# Mutating a minibinder against TsaE

The target is the tRNA threonylcarbamoyladenosine biosynthesis protein TsaE from Alphaproteobacteria bacterium MarineAlpha5_Bin5.

Target sequence: MIDQKNNFYNLEDLEIFAKNFIKKLSRGSIVCLKGELGSGKTTFARFIINSIYDSKKISRPISIKSPSFPILLTYDLHGLEIFHYDLYRIKNISELDQLDILENIKNSITLIEWPDLLIKKNFNHDFYLIELIIHNENQRKINIK

Starting binder, 63 residues: MVYDVDLETLDRMMEEAERLYEREGGFFMHVRQKGDRFRVKFLPADEELERKIREAMERVLRQ

The predicted pose of the binder on its target:
Amino acid sequence: MIDQKNNFYNLEDLEIFAKNFIKKLSRGSIVCLKGELGSGKTTFARFIINSIYDSKKISRPISIKSPSFPILLTYDLHGLEIFHYDLYRIKNISELDQLDILENIKNSITLIEWPDLLIKKNFNHDFYLIELIIHNENQRKINIK
Amino acid sequence: MVYDVDLETLDRMMEEAERLYEREGGFFMHVRQKGDRFRVKFLPADEELERKIREAMERVLRQ
Repeated sequence: MIDQKNNFYNLEDLEIFAKNFIKKLSRGSIVCLKGELGSGKTTFARFIINSIYDSKKISRPISIKSPSFPILLTYDLHGLEIFHYDLYRIKNISELDQLDILENIKNSITLIEWPDLLIKKNFNHDFYLIELIIHNENQRKINIK
Repeated sequence: MVYDVDLETLDRMMEEAERLYEREGGFFMHVRQKGDRFRVKFLPADEELERKIREAMERVLRQ
């Protein structure tokens, strides 16, 4: 729960939020990112990934691509893996099953953009749901569940 | 099919894969980053698409 004397986050605030948020994450954590197009889900995912690398004192990954067509991006930090999915283009359960999202989550931190189809499948795992809501051009509201 | 490539080659592979996906659909691309190397795997829906992907990636790798 976020105490909300100031609910609005510019880009620098989002990065600081990510740095603090990753303290809650461990092997097996799943982070679902929700928000409309342009809300900053991918940017926030990049802040999370970079913050995890920084916390391990490992040089940041040389590239953090957007998984905009059906790409799975995996980052290997010496036995800790970060999986980054974008399910925007996934149309049905059959395609979702081909990705095997649930198979290897025990040793990983998993970030999922556009998680609705996966959540609807009612998988038996705890997850964080972070919703980014556009307030104006430069600010976002963050809900965590 | 599994490829092990550097960042510059990965960029060319992703550009080509995206163009192919826009025309054909029906495949996934898995990119695993470890240090400055990338392991790339494709998961095509059928053998014809697998052939098209292989041909496209061979063109990229010859550059």

Nothing here is measured: every structure and every effect on binding is a model's prediction.

## D11N+K41S

This mutant's predicted affinity is far higher than that of its parent, the starting binder. N11, in the first helix, gives up the salt bridge to target K65, while position 41 makes no lasting contact either way. Binder L10, M14 and F28 gain hydrophobic contacts with target I64, P67 and I71, respectively, though M14 leaves K65 and binder Q33 loses target S63 and Y75. The repacking may help, but neither mutation can be credited alone. The mutant becomes the parent.

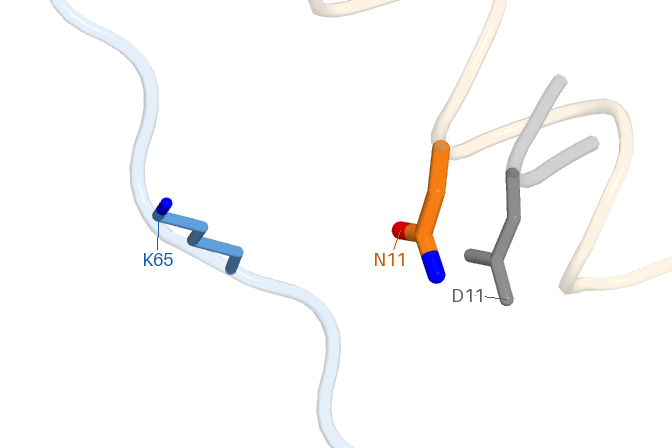
D11N beside target K65, with the old side chain gray, the new one orange and target residues blue. Only one of the repeated predictions is pictured each time, with dashes for its possible hydrogen bonds; only those that persist from model to model count as bonds in the text.

## M14I+F27Y+F28N+L43F

All told, the mutant is predicted to bind far more weakly. In the binder's second strand, F28 rests against target P70, I71, L72, Y85, I90 and L99; small, polar N28 keeps only P70 and L99. Leaving this hydrophobic pocket underfilled is a likely cost. Binder I14 also loses target I64, Y27 leans on target F69, and F43 has no regular partner. The parent stays.

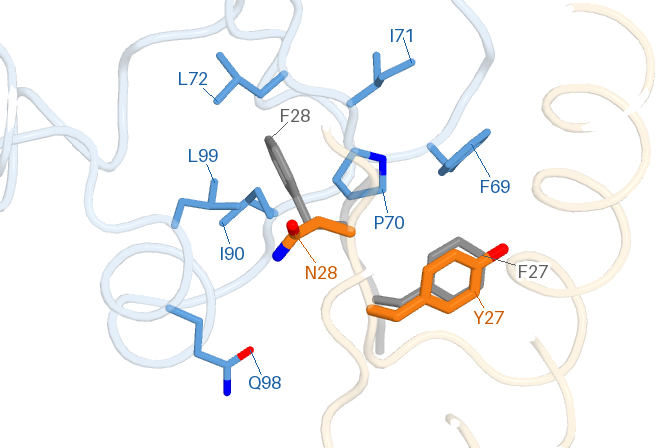
F28N and F27Y, with target F69, P70, I71, L72, I90, Q98 and L99.

## Q33V+A45K

Versus the parent, Q33V+A45K binds better in the model. Binder V33 trades contacts with target P61 and I62, including a hydrogen bond, for packing against Y75, and keeps its backbone bond to T74. Valine favors strands and may steady this pairing, though K45, in a binder loop, also adds a faint contact with target Q98. Both mutations are carried forward.

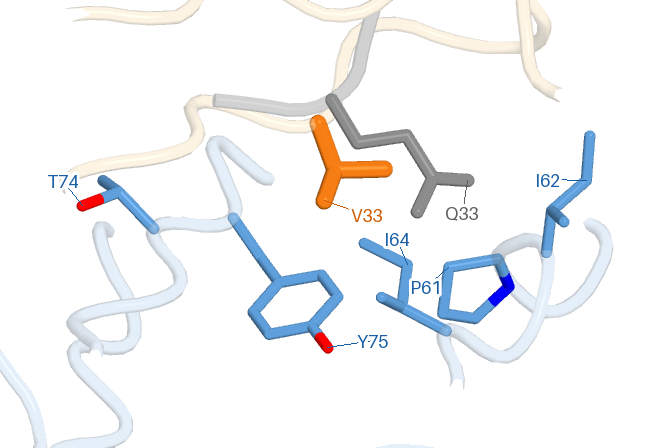
Q33V, with target P61, I62, I64, T74 and Y75.

## Y21M+F27L

Predicted affinity appears about the same as the parent's. Binder Y21 spans target F69, P70 and R89, whereas M21 keeps only F69, and binder E22 loses its salt bridge to R89. Position 27 remains peripheral. New contacts from binder E18 to target P67 and the S68 backbone may compensate. Neither mutation is kept.

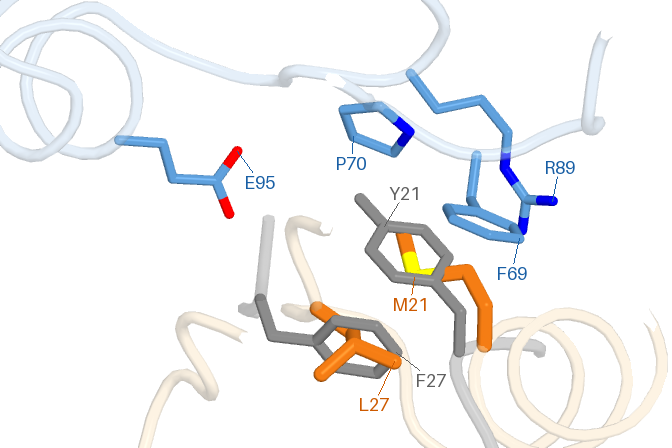
Y21M and F27L, with target F69, P70, R89 and E95.

## Y21E+F28D+H30W+V31Y

Overall, this mutant is expected to bind far more weakly. The model cannot place it reliably, so its new contacts are unknown. Acids replace binder Y21 and F28, which cover largely nonpolar surface, and larger rings replace H30 and V31, which lie against the target's L72–T74 strand. Burying charge and crowding the strand are both plausible penalties. The parent stands.

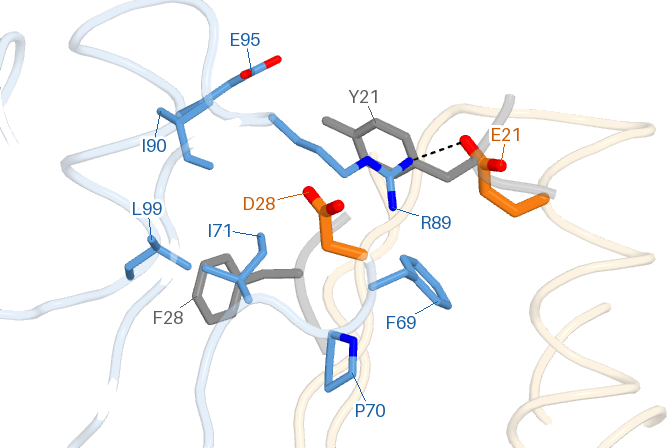
F28D and Y21E, with target F69, P70, I71, R89, I90, E95 and L99.

## A17W+K45Q

Against the parent, A17W+K45Q is predicted to bind far worse. Binder W17 keeps alanine's contact with target F69 and adds P70, while Q45 loses only a glancing touch on target Q98. These contacts do not explain the drop, although tryptophan may be too bulky for this helix position. The mutant is dropped.

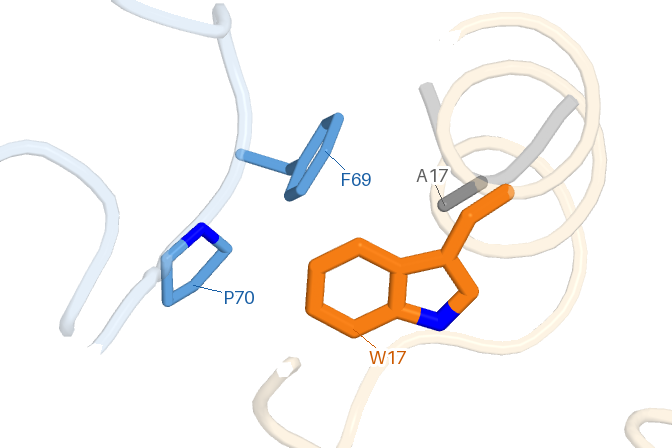
A17W, with target F69 and P70.

## N11W+V33Y

The mutant's computed affinity is close to the parent's. Binder position 11 stays clear of the target. Y33 retains target Y75 and the T74 backbone bond, and adds P61, I62 and a hydrogen bond to the I62 backbone. This end of the strand seems to have room for a ring, without a net gain here. The parent is unchanged.

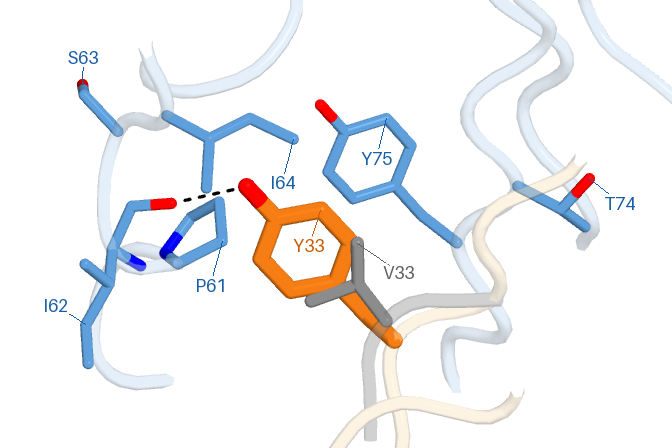
V33Y, with target P61, I62, S63, I64, T74 and Y75.

## Y21F+F28H

On balance, the mutant is modelled as binding more weakly. Binder H28 holds only target P70 and L99, as asparagine did, suggesting that a polar ring is a poor substitute in this pocket. Binder F21 keeps target F69 and P70 but loses R89, and the salt bridge from binder E22 to R89 also goes. Neither mutation is retained.

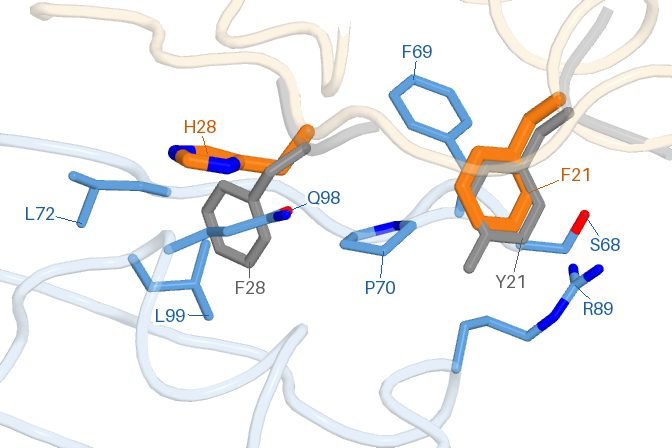
F28H and Y21F, with target S68, F69, P70, L72, R89, Q98 and L99.

## F27Y+H30Y

Compared with the parent, F27Y+H30Y is predicted to bind worse. Binder Y30 loses histidine's hydrogen bond to target T74 and reaches I71 and L99, while Y27 settles against target F69. Binder F28 gains target E95 but loses L72, Y85 and L87, so the two tyrosines together may unseat it from its pocket. The parent stays.

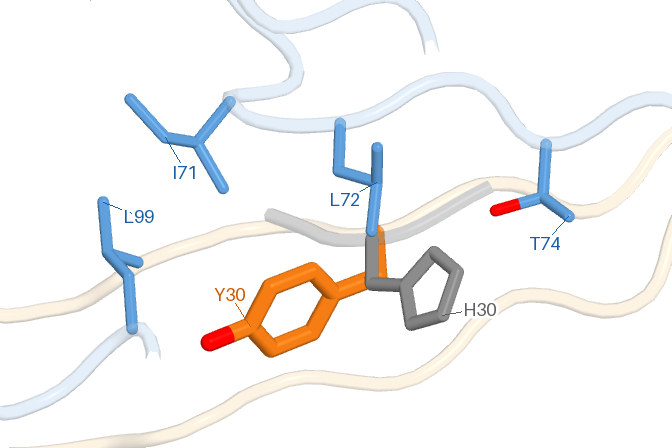
H30Y, with target I71, L72, T74 and L99.

## M14N+A17L+F28M+V33I

Predicted affinity seems essentially unchanged. Binder M28, flexible and nonpolar, preserves most of the pocket contacts, missing target L87 and I90. L17 still meets target F69, and I33 adds target I64 and L73. Polar N14 only grazes the target where methionine rested on I64 and P67. Gains and losses may cancel, and the mutant is not adopted.

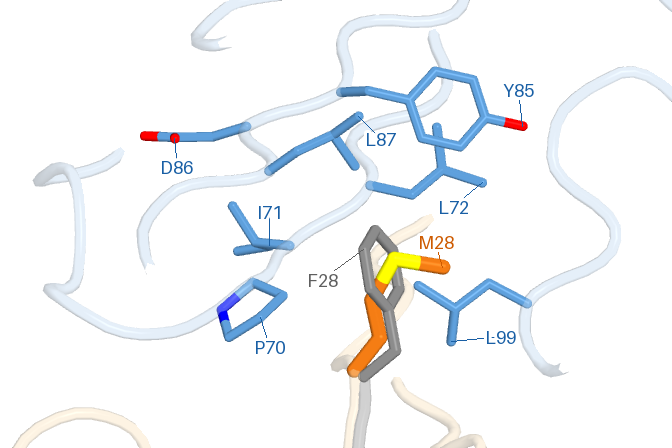
F28M, with target P70, I71, L72, Y85, D86, L87 and L99.

## M14F+E22D+R32N+R39L

All told, this mutant is predicted to bind more strongly. Binder F14 keeps target I64 and P67 and adds K65 and I71, plausibly because a broad ring covers this nonpolar patch more fully. N32 hydrogen-bonds to target T74, which arginine merely rested against. D22 preserves the salt bridge to target R89, and position 39 stays off the interface. The contributions cannot be separated, and all four mutations enter the parent.

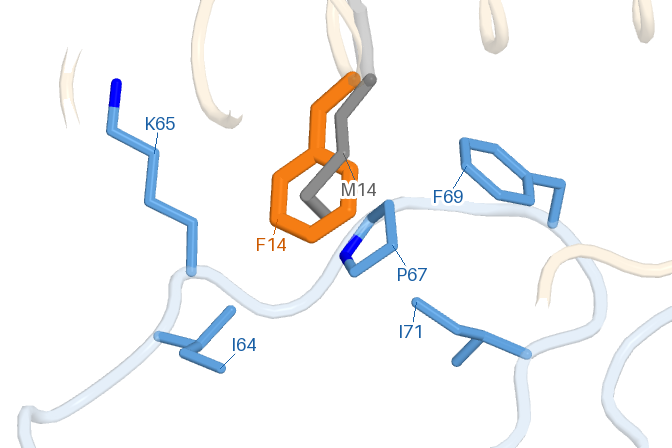
M14F, with target I64, K65, P67, F69 and I71.

## F14Y+H30T+N32S+V33L

Versus the new parent, this mutant binds worse in the model. Binder Y14 loses target I64, perhaps because its hydroxyl suits the patch poorly, and binder L7 loses target I62. T30 keeps target L72 but neither touches nor hydrogen-bonds to T74. S32 and L33 reproduce the old contacts, which points tentatively to positions 14 and 30. The mutant is discarded.

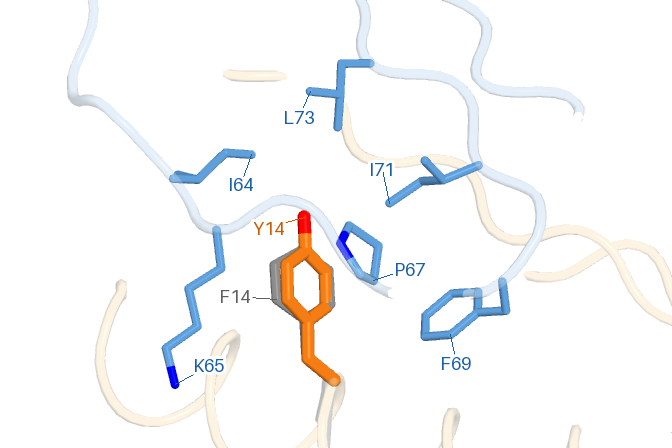
F14Y, with target I64, K65, P67, F69, I71 and L73.

## Y21F+L43K

The mutant's predicted affinity roughly matches the parent's. This time binder F21 retains target F69, P70 and R89, so the hydroxyl looks dispensable. K43, on the binder's third strand, turns a marginal contact into a hydrogen bond to the target Q98 backbone and a salt bridge to D100, while binder F28 loses target L87. Such polar pairs may gain little over contact with water. The parent stands.

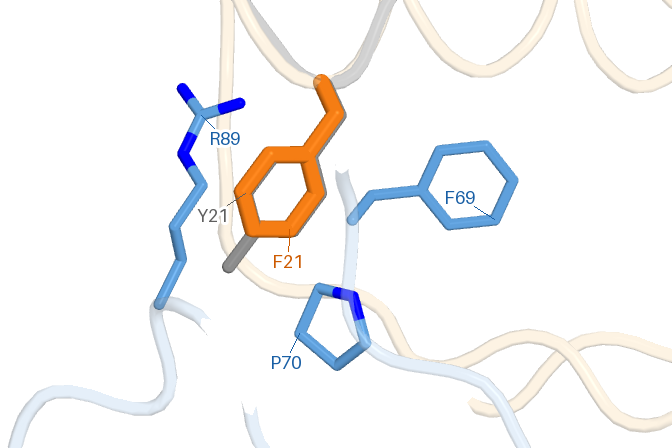
Y21F, with target F69, P70 and R89.

## E18S+L43K

Overall, the mutant is expected to bind much as the parent does. Binder S18 keeps target F69 and adds a hydrogen bond to S68. K43 again bonds to target Q98 and D100, and binder F28 again loses target L87. Extra polar bonds bring no evident net benefit, and neither mutation is kept.

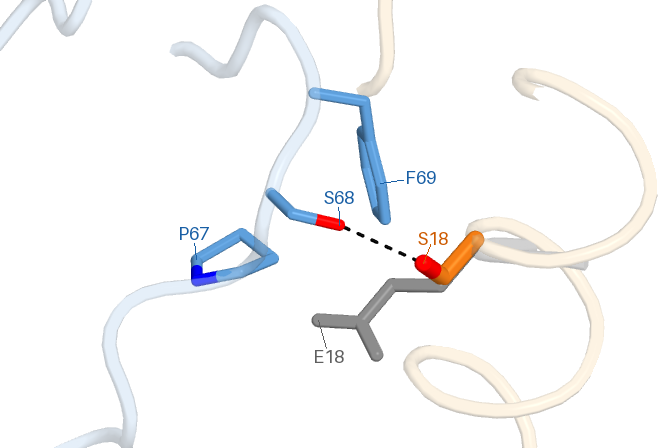
E18S, with target P67, S68 and F69.

## L10I+N32E

Against the parent, L10I+N32E binds about equally well in the model. Binder I10 only brushes target I64, and E32 loses the hydrogen bond to target T74. Binder E15 gains a salt bridge to target K65, while binder F28 loses target L87. The bond at position 32 therefore seems optional, or its loss is offset. The parent stays.

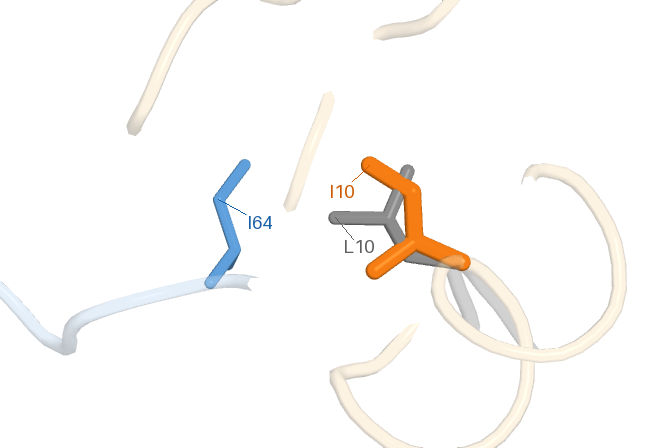
L10I, with target I64.

## F14D+M29W

Here the predicted affinity is far lower than the parent's. Charged D14 leaves the target patch that phenylalanine covered. Binder M29 lies against target F69 and I71 and makes backbone hydrogen bonds to P70 and L72; W29 loses those bonds and only skims these residues. Binder L7 loses target I62, and A17 and Y21 lose F69, suggesting that both helix and strand are displaced. The mutant is dropped.

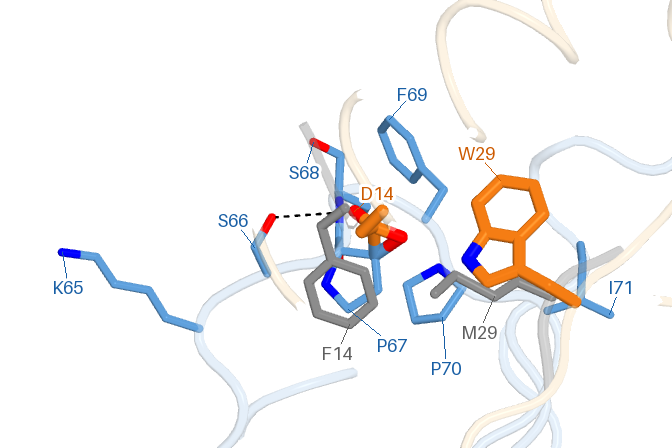
M29W and F14D, with target K65, S66, P67, S68, F69, P70 and I71.

## F28M+H30Y

On balance, the mutant is predicted to bind no differently. Binder M28 again holds the pocket apart from target L87 and I90. Y30 keeps target L72 and loses T74, so that hydrogen bond is apparently not essential. Unlike in F27Y+H30Y, position 28 retains target L72 and Y85, perhaps because methionine adapts more readily. The parent is unchanged.

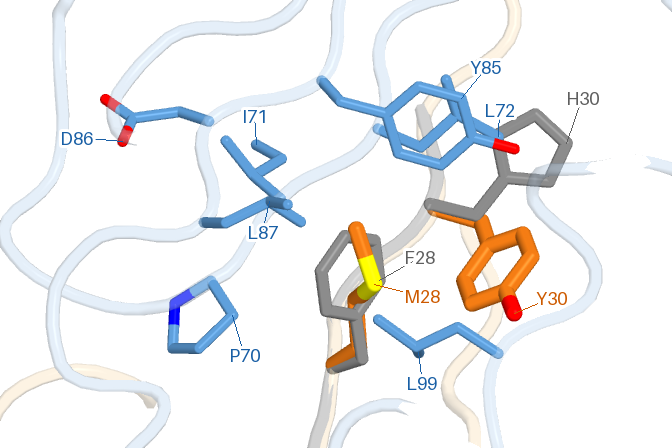
F28M and H30Y, with target P70, I71, L72, Y85, D86, L87 and L99.

## A17L+M29I

Versus the parent, A17L+M29I is modelled as binding about as well. Binder I29 preserves methionine's contacts and both backbone bonds, as suits a compact, strand-favoring residue. L17 stays on target F69. Binder F14 trades target K65 for F69, and binder F28 loses target L87. Moderate aliphatic side chains seem to fit both positions, but neither is carried forward.

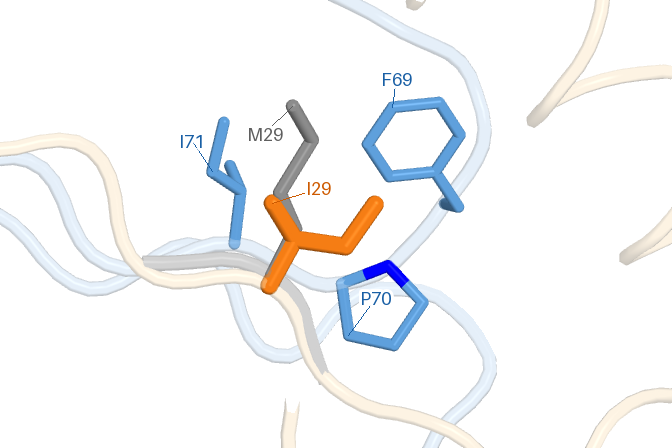
M29I, with target F69, P70 and I71.

## N11D+G26N

Predicted affinity looks about the same as the parent's. Binder D11 restores the salt bridge to target K65, loop position 26 still only grazes target E95, and binder L7 loses target I62. The bridge seems to matter little here, which cautions against crediting the gain in D11N+K41S to its removal. The parent stays.

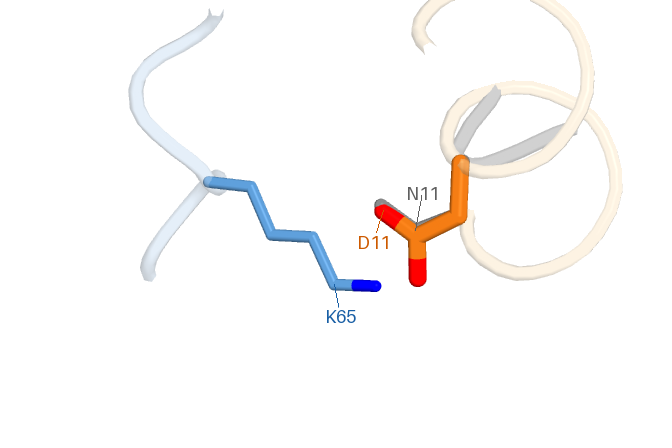
N11D, with target K65.

## The resulting binder

The best design is the parent carrying D11N+M14F+E22D+R32N+Q33V+R39L+K41S+A45K. It has a confidently modelled interface and is predicted to bind far better than the starting binder.

Final sequence: MVYDVDLETLNRMFEEAERLYDREGGFFMHVNVKGDRFLVSFLPKDEELERKIREAMERVLRQ

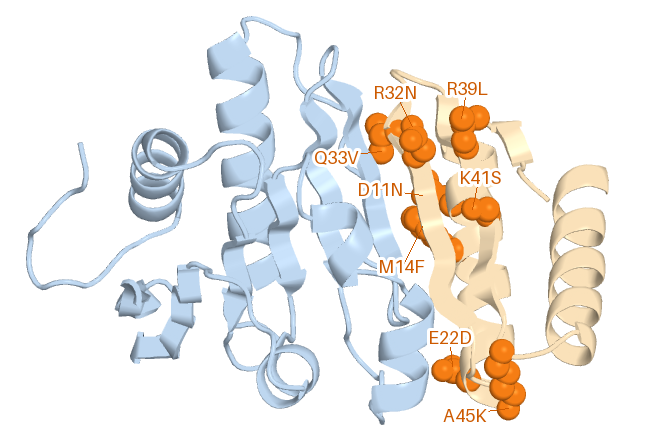
The whole final complex, with the target pale blue, the binder pale orange and side chains that differ from the start as orange spheres.

## What this target wants

The predictions favor a binder strand whose positions 29, 31 and 33 make backbone hydrogen bonds to target P70, L72 and T74. Methionine or isoleucine suits 29, valine is retained at 31, and 33 accepts valine, isoleucine or tyrosine. Histidine at 30 and asparagine at 32 add hydrogen bonds to T74, though each seems replaceable. Position 28 needs a large nonpolar side chain, phenylalanine or methionine, for the pocket around target P70, L72, Y85 and L99.

On the binder's helix, the predictions favor phenylalanine at 14 over target I64, P67 and I71, alanine or leucine at 17 against F69, and tyrosine or phenylalanine at 21 across F69 and P70, with methionine tolerated.

They argue against polar or charged residues at 28, aspartate at 14, and tryptophan at 17 or 29, although each was tried only alongside other mutations. Mutants that add salt bridges to target K65 or D100 show no predicted gain, so strand pairing and well-fitted hydrophobic side chains appear to matter most.